# Recognizing a Class II Aldolase/Adducin N-Terminal Domain: A Minibinder Case Study

The target is a class II aldolase/adducin N-terminal domain-containing protein from the FCB group of bacteria.

Target sequence: MVIQKWTAKMKPMQRPEFIETLKELNHLYRKHGRVVWSRVHNELYGGHVIFMERDFPDIQTLDTDETHSLEPDIFETKVRLLESVVPGSVVVTHYHAVDMA

Starting binder, 73 residues: MIEVKVILEVKGQPFEVSWIYDKETGVLQVDPYEIFLELKRDYGITMEEFLEAFRKQYPSMKAEAYKKVEELQ

The two are predicted to dock like this:
């Protein structure tokens, strides 16, 4: 299982707009058969950092899913989402799930 | 992480695009949003122009990025 984690720093007073745009983005993701963003969190103390994650069974599924980023409606909505975050603050990381058995 | 540069041609003009390869996961990524924002800001390229070029060239750019990653290993 591969986990994609997205983090960014929110611009002041932009959280409501970010959340509304993210809901729209997830709707578009469902329309195109993409894995939606879940586990959306705010930093608990002092920061304006937001975290969100998506899970994939394998890298091939992730790779295929990411080709949909270029659909015009998704691309436009993602650009609009980024207007709510500090430029250059987006970090995307990928993790293998560790088998604890 | 391995960074390689691959050319994207938009309206006949070449631009270097960074692709990032993670050896541990095997994931090869590009961030089209940051590239688009730079091209819009610096060259006035529209979203439609960018997407047309990027979608058309994505398979060839990805193949070239893998080749360059392999040459560096």
């Amino acid at each position: 299982m591969v986990i994609q984690k997205w983090t960014a720093k929110m611009k002041p007073m932009q959280r409501p707009e970010f959340i509304e745009t993210l809901k729209e983005l997830n709707h578009l993701y469902r329309k195109h058969g993409r894995v939606v963003w879940s586990r959306v969190h705010n930093e608990l103390y002092g920061g304006h950092v937001i975290f969100m994650e998506r899970d994939f069974p394998d890298i091939q599924t992730l790779d295929t899913d990411e080709t949909h980023s270029l659909e015009p409606d998704i691309f436009e909505t993602k650009v609009r989402l980024l207007e709510s975050v500090v430029p250059g603050s987006v970090v995307v990381t990928h993790y293998h799930a560790v088998d604890m058995a | 992480m391995i960074e390689v540069k691959v050319i994207l041609e938009v309206k006949g003009q070449p631009f270097e695009v960074s692709w990032i390869y993670d050896k541990e996961t095997g994931v090869l990524q590009v961030d089209p949003y940051e590239i688009f924002l730079e091209l819009k800001r610096d060259y006035g390229i529209t979203m439609e122009e960018f997407l047309e070029a990027f979608r058309k060239q994505y398979p060839s750019m990805k193949a070239e990025a893998y080749k360059k990653v392999e040459e560096l290993q």

The structures and the effects on binding described here are computed, reasonable guesses from structure prediction rather than laboratory measurements.

## Trial 1: Q29N, Y33M, F50W

With Q29N, Y33M and F50W, the association of this binder with the target seems to deteriorate sharply, according to the prediction. The starting design remains the running best. There, binder Q29, on strand 3, hydrogen-bonds to target H94; Y33, on helix 1, lies against target F75, K78 and L82; and F50, on helix 2, meets F75. The triple mutant has no reliable placement on the target, so its new contacts cannot be read. Methionine does remove an aromatic ring from position 33, but the three substitutions cannot be separated.

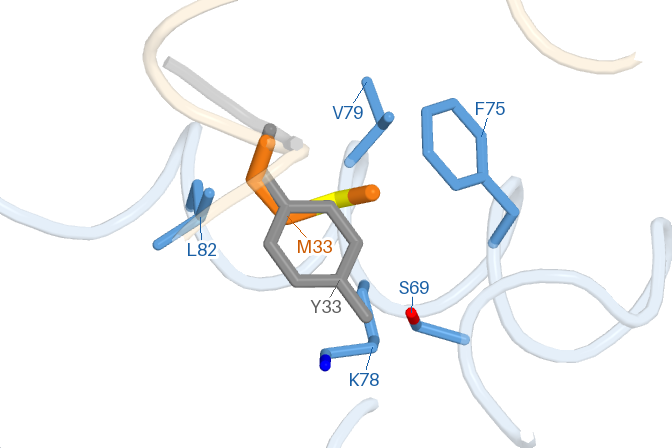
Y33M near target S69, F75, K78, V79 and L82, with the old side chain in gray, the new one in orange and the target's residues in blue. Here and below, any dashes link polar atoms that lie close in one sampled model; the text counts only contacts that most of the models share.

## Trial 2: E24D, F50Y

Honestly, the E24D/F50Y mutant looks like a step backward in the prediction, and it is not carried forward. Binder E24, in a loop, only grazes target H96, and D24 does the same. On helix 2, Y50 keeps the contact of F50 with target F75. Nearby, binder M47 loses target V79, while Y58 gains T67. A plausible reason is that tyrosine brings a polar hydroxyl to a greasy contact, though E24D may contribute.

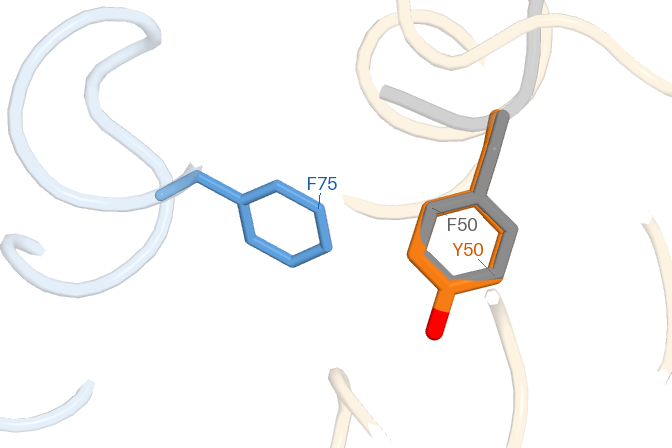
F50Y beside target F75.

## Trial 3: E24Q, V27M, Y33K

Once E24Q, V27M and Y33K are introduced, the binder becomes a much weaker binder, by prediction. The running best is unchanged. In it, V27 on strand 3 sits against target I59, L62 and H94, and Y33 on helix 1 covers F75, K78 and L82. The mutant's position on the target is too uncertain to interpret. Lysine would place a positive charge near target K78, which probably hurts, but its share of the loss is unknown.

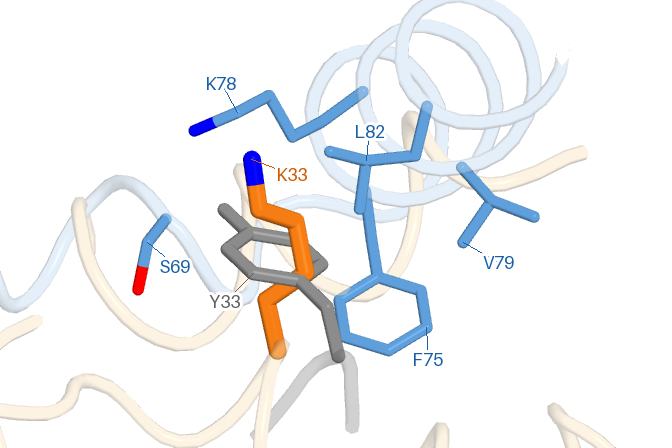
Y33K near target S69, F75, K78, V79 and L82, laid onto the earlier design's pose.

## Trial 4: L28H, L51A

With L28H and L51A, the association of this binder with the target seems to deteriorate greatly in the model. The starting design stays in place. Binder L28, on strand 3, has no lasting contact with the target, whereas L51, on helix 2, touches target L70, P72 and F75. No dependable pose emerges for the mutant. Alanine offers much less hydrophobic surface than leucine, a likely source of trouble, but L28H could also matter, perhaps within the binder itself.

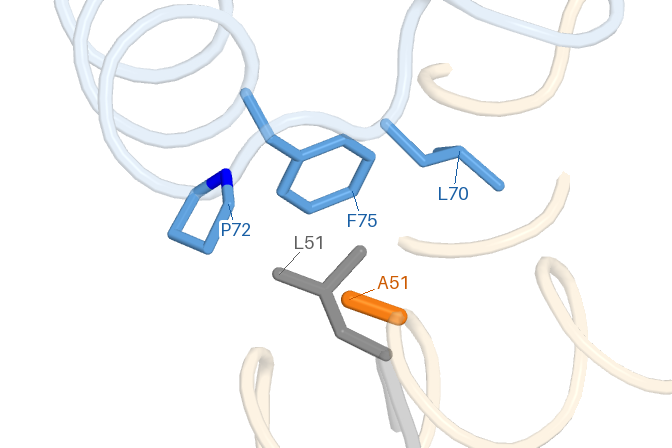
L51A near target L70, P72 and F75.

## Trial 5: L28R, F36I

Honestly, the L28R/F36I mutant looks like a large step backward, as far as prediction can tell. Neither substitution is kept. Binder F36, on helix 1, rests against target F75 and V79, while L28 makes no steady contact. The mutant's binding mode is unresolved. Isoleucine is still hydrophobic but lacks the aromatic ring, which may count against it beside F75. L28R, which swaps a greasy side chain for a charged one, is an equally open suspect.

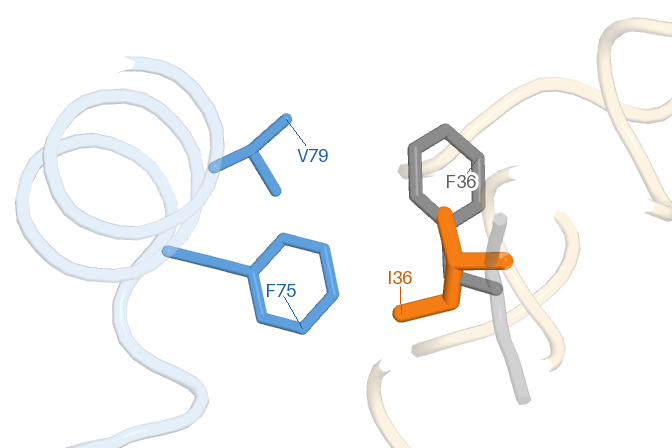
F36I near target F75 and V79, laid onto the earlier design's pose.

## Trial 6: F50I, R55M

Once F50I and R55M are introduced, the binder becomes a far weaker binder in the computed ranking, and the running best stands. Binder R55, on helix 2, does several jobs: its side chain hydrogen-bonds to the backbone of target L70, lies against L70 and forms a salt bridge with target E71. F50 meets F75. The mutant cannot be placed with confidence. Methionine carries no charge, so it cannot replace the salt bridge; that probably contributes, alongside an unknown effect of F50I.

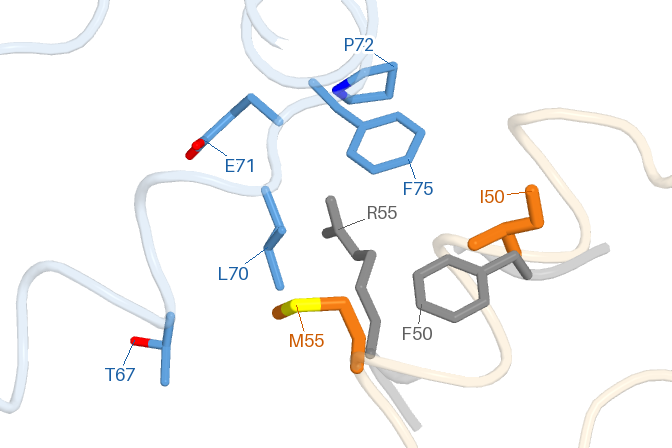
R55M and F50I near target T67, L70, E71, P72 and F75.

## Trial 7: P32M, L51V, Y58H

With P32M, L51V and Y58H, the association of this binder with the target seems to deteriorate, by prediction, and the starting design is retained. On helix 1, M32 keeps P32's contacts with target L70 and F75 and adds S69. On helix 2, V51 keeps L70 and F75 but loses P72, and H58 gives up Y58's contact with L70 for faint touches on E66 and T67. Binder K62 also gains a salt bridge with E66. The loss of hydrophobic contact on helix 2 may outweigh these gains.

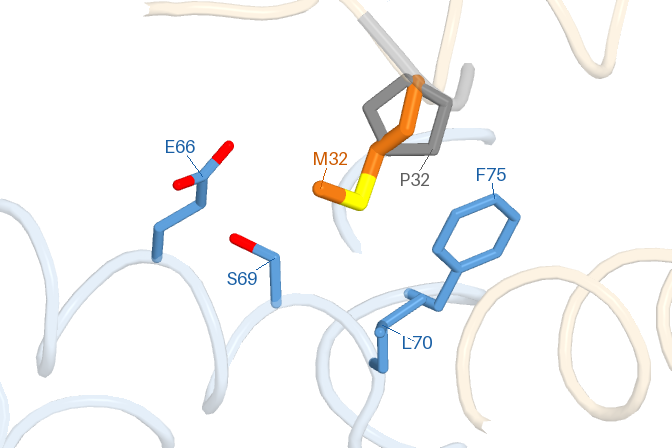
P32M near target E66, S69, L70 and F75.

## Trial 8: E24V, F50H

Honestly, the E24V/F50H mutant looks like a step backward on the computed evidence, so the running best does not change. V24 loses the slight touch that E24 had on target H96. H50 still reaches target F75, but binder M47 again loses V79. Histidine is more polar than phenylalanine, which may suit this hydrophobic spot less well, although E24V is not ruled out.

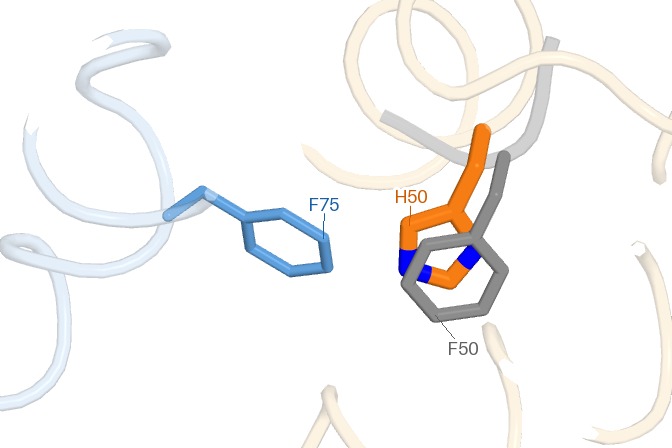
F50H beside target F75.

## Trial 9: Y33W, K62L

Once Y33W and K62L are introduced, the binder becomes a weaker binder, the model suggests. Both are set aside. W33 keeps target F75 and L82 but loses K78, and binder F36 loses V79. At the far end of helix 2, L62 still touches target D63, but K62's salt bridge is gone. Y58 gains T67 and Y66 gains a hydrogen bond to D63, evidently without full compensation. Losing a positive charge opposite D63 is a reasonable partial explanation.

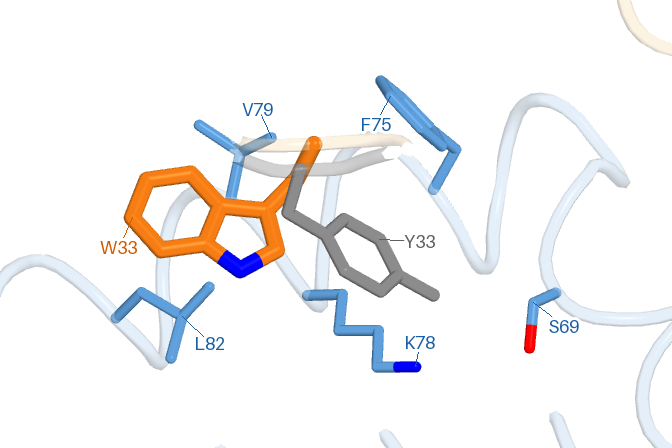
Y33W near target S69, F75, K78, V79 and L82.

## Trial 10: V27L, F54M

With V27L and F54M, the association of this binder with the target seems to improve, by prediction, and this double mutant becomes the running best. L27 touches the same target residues as V27: I59, L62 and H94. On helix 2, M54 keeps F54's contact with target L70. Binder Q29 even loses its hydrogen bond to H94. The contact list therefore does not explain the gain. Leucine's larger hydrophobic side chain may help, but the two substitutions were not tested apart.

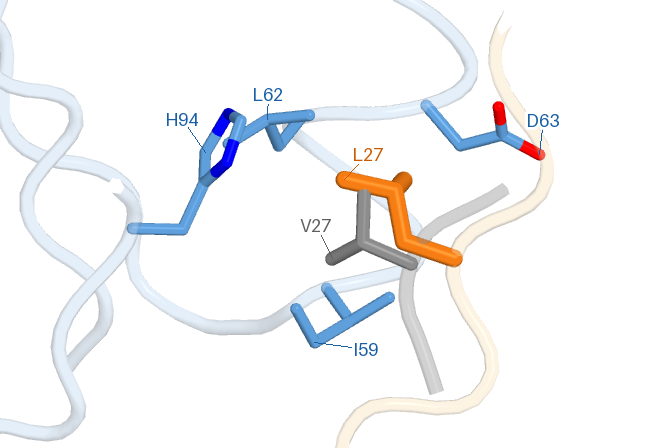
V27L near target I59, L62, D63 and H94.

## Trial 11: L27F, M54S

Honestly, the L27F/M54S mutant looks like a step backward in the modelled comparison, and the running best keeps L27 and M54. F27 holds on to target I59, L62 and H94 and adds D63, while S54 still touches L70. Serine is small and polar, so it probably offers L70 a poorer hydrophobic partner. The extra contact at position 27 does not rescue the pair.

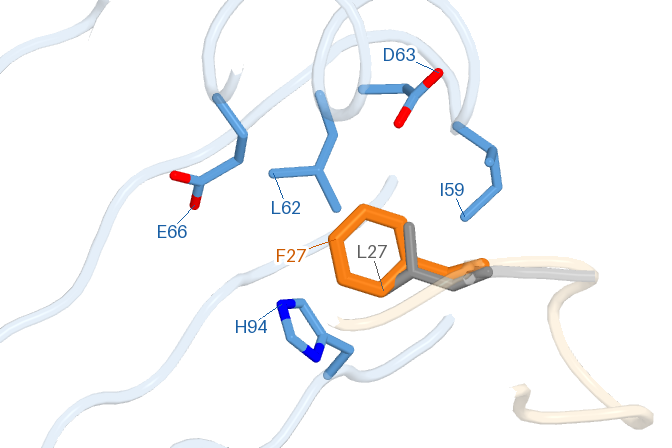
L27F near target I59, L62, D63, E66 and H94.

## Trial 12: P32R, R55L

Once P32R and R55L are introduced, the binder becomes a much weaker binder, again by prediction. The running best is untouched. R32 gains a salt bridge with target E66 and hydrogen bonds to the backbone of E66 and to S69, but gives up P32's contacts with L70 and F75. L55 still lies against L70, yet loses R55's hydrogen bond there and its salt bridge with E71. Y58 gains T67. The new charged contacts seem unable to repay the combined losses.

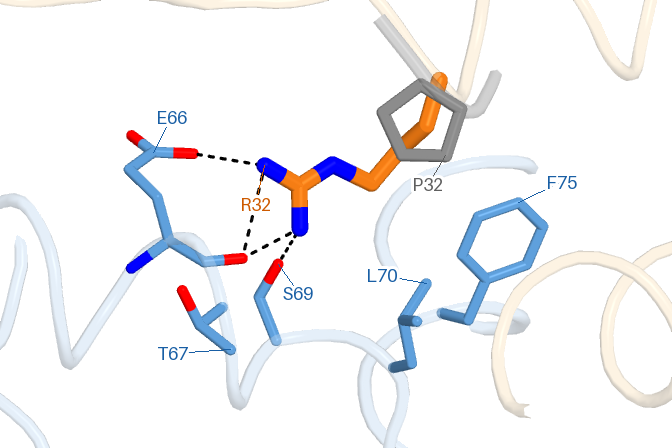
P32R near target E66, T67, S69, L70 and F75.

## Trial 13: Y33F, I35V, E70K

With Y33F, I35V and E70K, the association of this binder with the target seems to improve in the model's estimate, and all three substitutions are carried forward. F33 keeps Y33's contacts with target F75, K78 and L82 and adds S69. Binder positions 35, on helix 1, and 70, on helix 2, have no steady target contact before or after. Removing the tyrosine hydroxyl leaves a fully hydrophobic ring, which may suit F75 and L82, but the other two changes could share the credit.

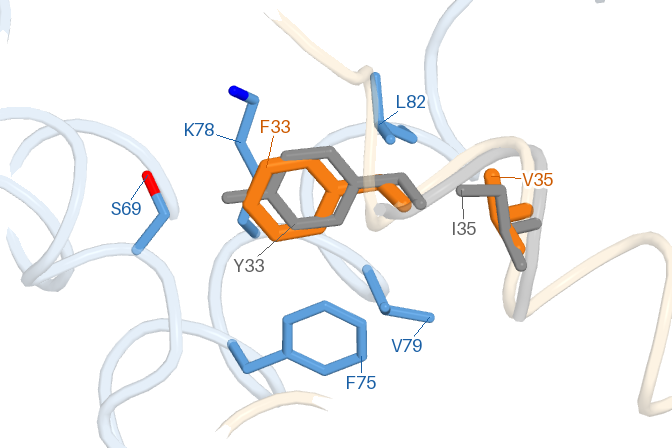
Y33F and I35V near target S69, F75, K78, V79 and L82.

## Trial 14: P32M, F50D, K62R

Honestly, the P32M/F50D/K62R mutant looks like a big step backward, if the prediction is sound. The running best holds its place. P32 there contacts target L70 and F75, F50 contacts F75, and K62 pairs with D63. The mutant yields no trustworthy arrangement. Aspartate would put a negative charge where a hydrophobic ring met F75, a likely problem. K62R preserves the positive charge, but its own effect remains hidden.

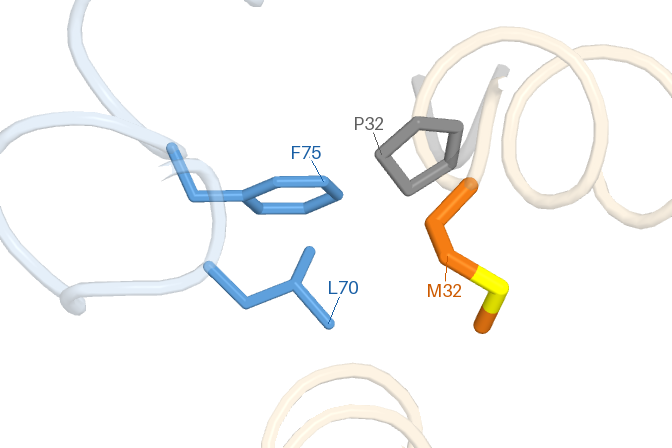
P32M near target L70 and F75.

## Trial 15: F36L, M47Q, K62T

Once F36L, M47Q and K62T are introduced, the binder becomes a far weaker binder, computationally speaking, and none is adopted. In the running best, F36 touches target F75 and V79, M47 on helix 2 touches F75, E76 and V79, and K62 forms its salt bridge with D63. The mutant's pose is too doubtful to compare. Glutamine is more polar than methionine and threonine has no charge, so both plausibly weaken the contacts they replace.

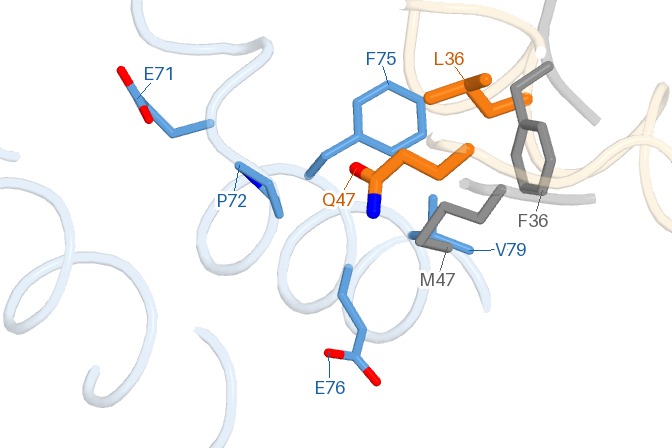
M47Q and F36L near target E71, P72, F75, E76 and V79, laid onto the earlier design's pose.

## Trial 16: L37A, M47L, R55L

With L37A, M47L and R55L, the association of this binder with the target seems to deteriorate markedly, by prediction, leaving the running best as it was. A37, on helix 1, loses L37's marginal touch on target V79. L47 keeps F75 and E76 but also loses V79. L55 retains L70 but not R55's hydrogen bond or its salt bridge with E71. The lost charge pairing is a likely contributor, though not an isolated one.

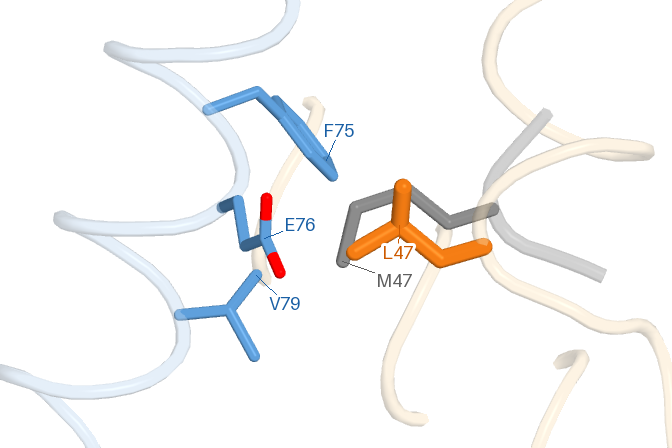
M47L near target F75, E76 and V79.

## Trial 17: R55Y, K62Q

Honestly, the R55Y/K62Q mutant looks like a severe step backward in the prediction, and it is dropped. The substitutions remove two positive charges from helix 2, at the positions that pair with target E71 and D63. The model finds no convincing placement for the result. Neither tyrosine nor glutamine can form those salt bridges, which offers a sensible, if unproven, reason.

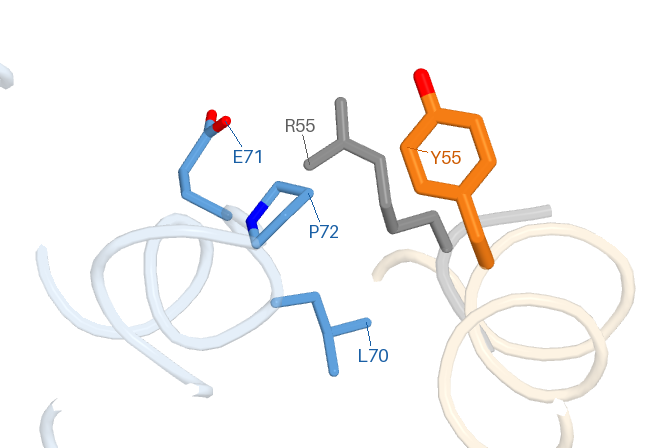
R55Y near target L70, E71 and P72.

## Trial 18: Q29E, F36L

Once Q29E and F36L are introduced, the binder becomes a much weaker binder, as modelled. The running best survives. There, Q29 makes only light contact with target Q4, L62, E66 and H94, while F36 meets F75 and V79. The mutant's pose is not reliable. Glutamate would bring a negative charge near target E66, which may repel it; F36L also removes an aromatic ring, so the cause stays shared.

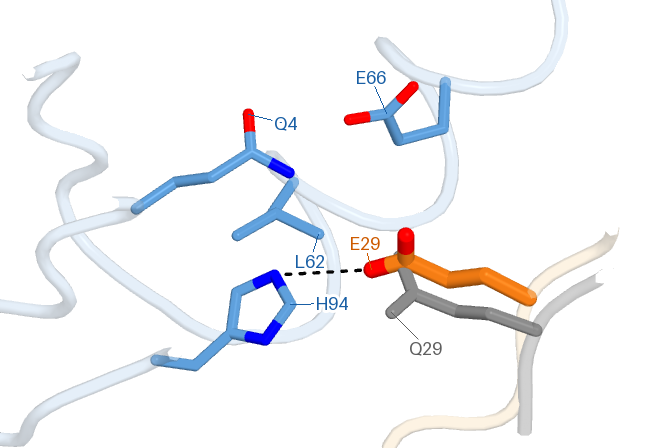
Q29E near target Q4, L62, E66 and H94.

## Trial 19: L27I, F33E, M54L

With L27I, F33E and M54L, the association of this binder with the target seems to deteriorate strongly, the prediction indicates, and the running best is kept. I27 loses target I59. E33 forms a salt bridge with K78 and touches F75 and V79, but loses S69 and L82. L54 keeps L70, while binder P32 loses it. A charged side chain probably suits this hydrophobic patch poorly, even with K78 available as a partner.

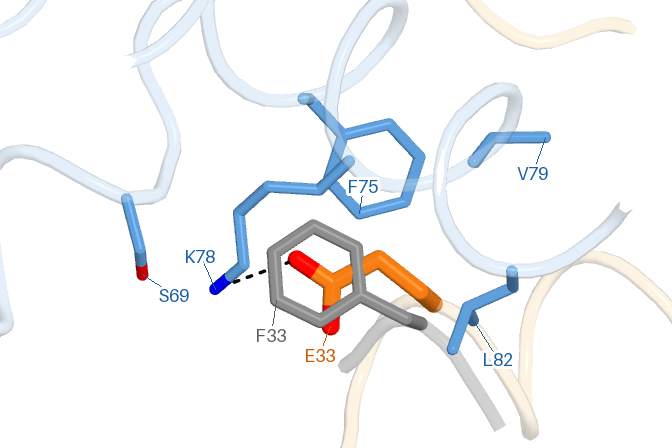
F33E near target S69, F75, K78, V79 and L82.

## The final design

The overall best is the design from trial 13, which carries V27L, Y33F, I35V, F54M and E70K. It is predicted to bind far better than the start.

Final binder sequence: MIEVKVILEVKGQPFEVSWIYDKETGLLQVDPFEVFLELKRDYGITMEEFLEAMRKQYPSMKAEAYKKVKELQ

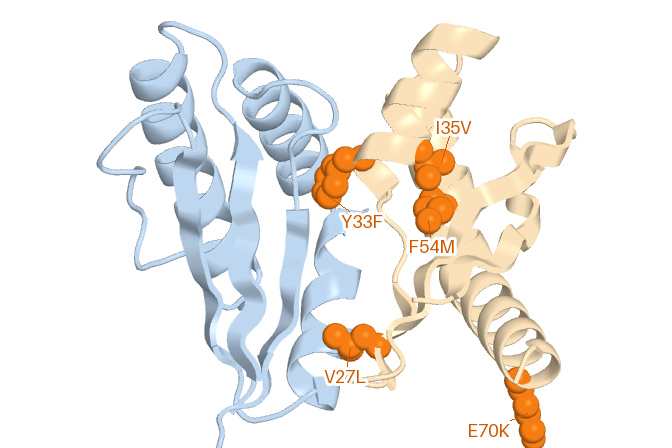
The whole final complex, with the target in pale blue, the binder in pale orange and the side chains that differ from the start as orange spheres.

## What this target wants from a binder

The predictions favor a hydrophobic face on the binder's two helices, centered on target F75 and L70. Position 33 favors phenylalanine: methionine, lysine, tryptophan and glutamate all appear in weaker combinations. Positions 36 and 50 favor keeping phenylalanine, since no replacement tried at either is in an improved design. Leucine at 51, methionine at 47, proline at 32 and tyrosine at 58 also look worth keeping, though each was changed only in company.

On strand 3, position 27 favors leucine against target I59, L62 and H94. Position 54 favors methionine against L70, with serine and leucine both in weaker combinations.

At the edges, charge matters. R55 serves target L70 and E71, and every combination that replaces it is predicted to be much weaker. K62 faces D63, where a positive charge seems sensible, although K62R was tested only beside disruptive company.

What to avoid, then, is placing charge or extra polarity against F75, or trading R55 for an uncharged side chain. New contacts alone are a poor guide: P32R and F33E both gain salt bridges in designs predicted to be much weaker. Because substitutions came in groups, these remain preferences, not proven rules.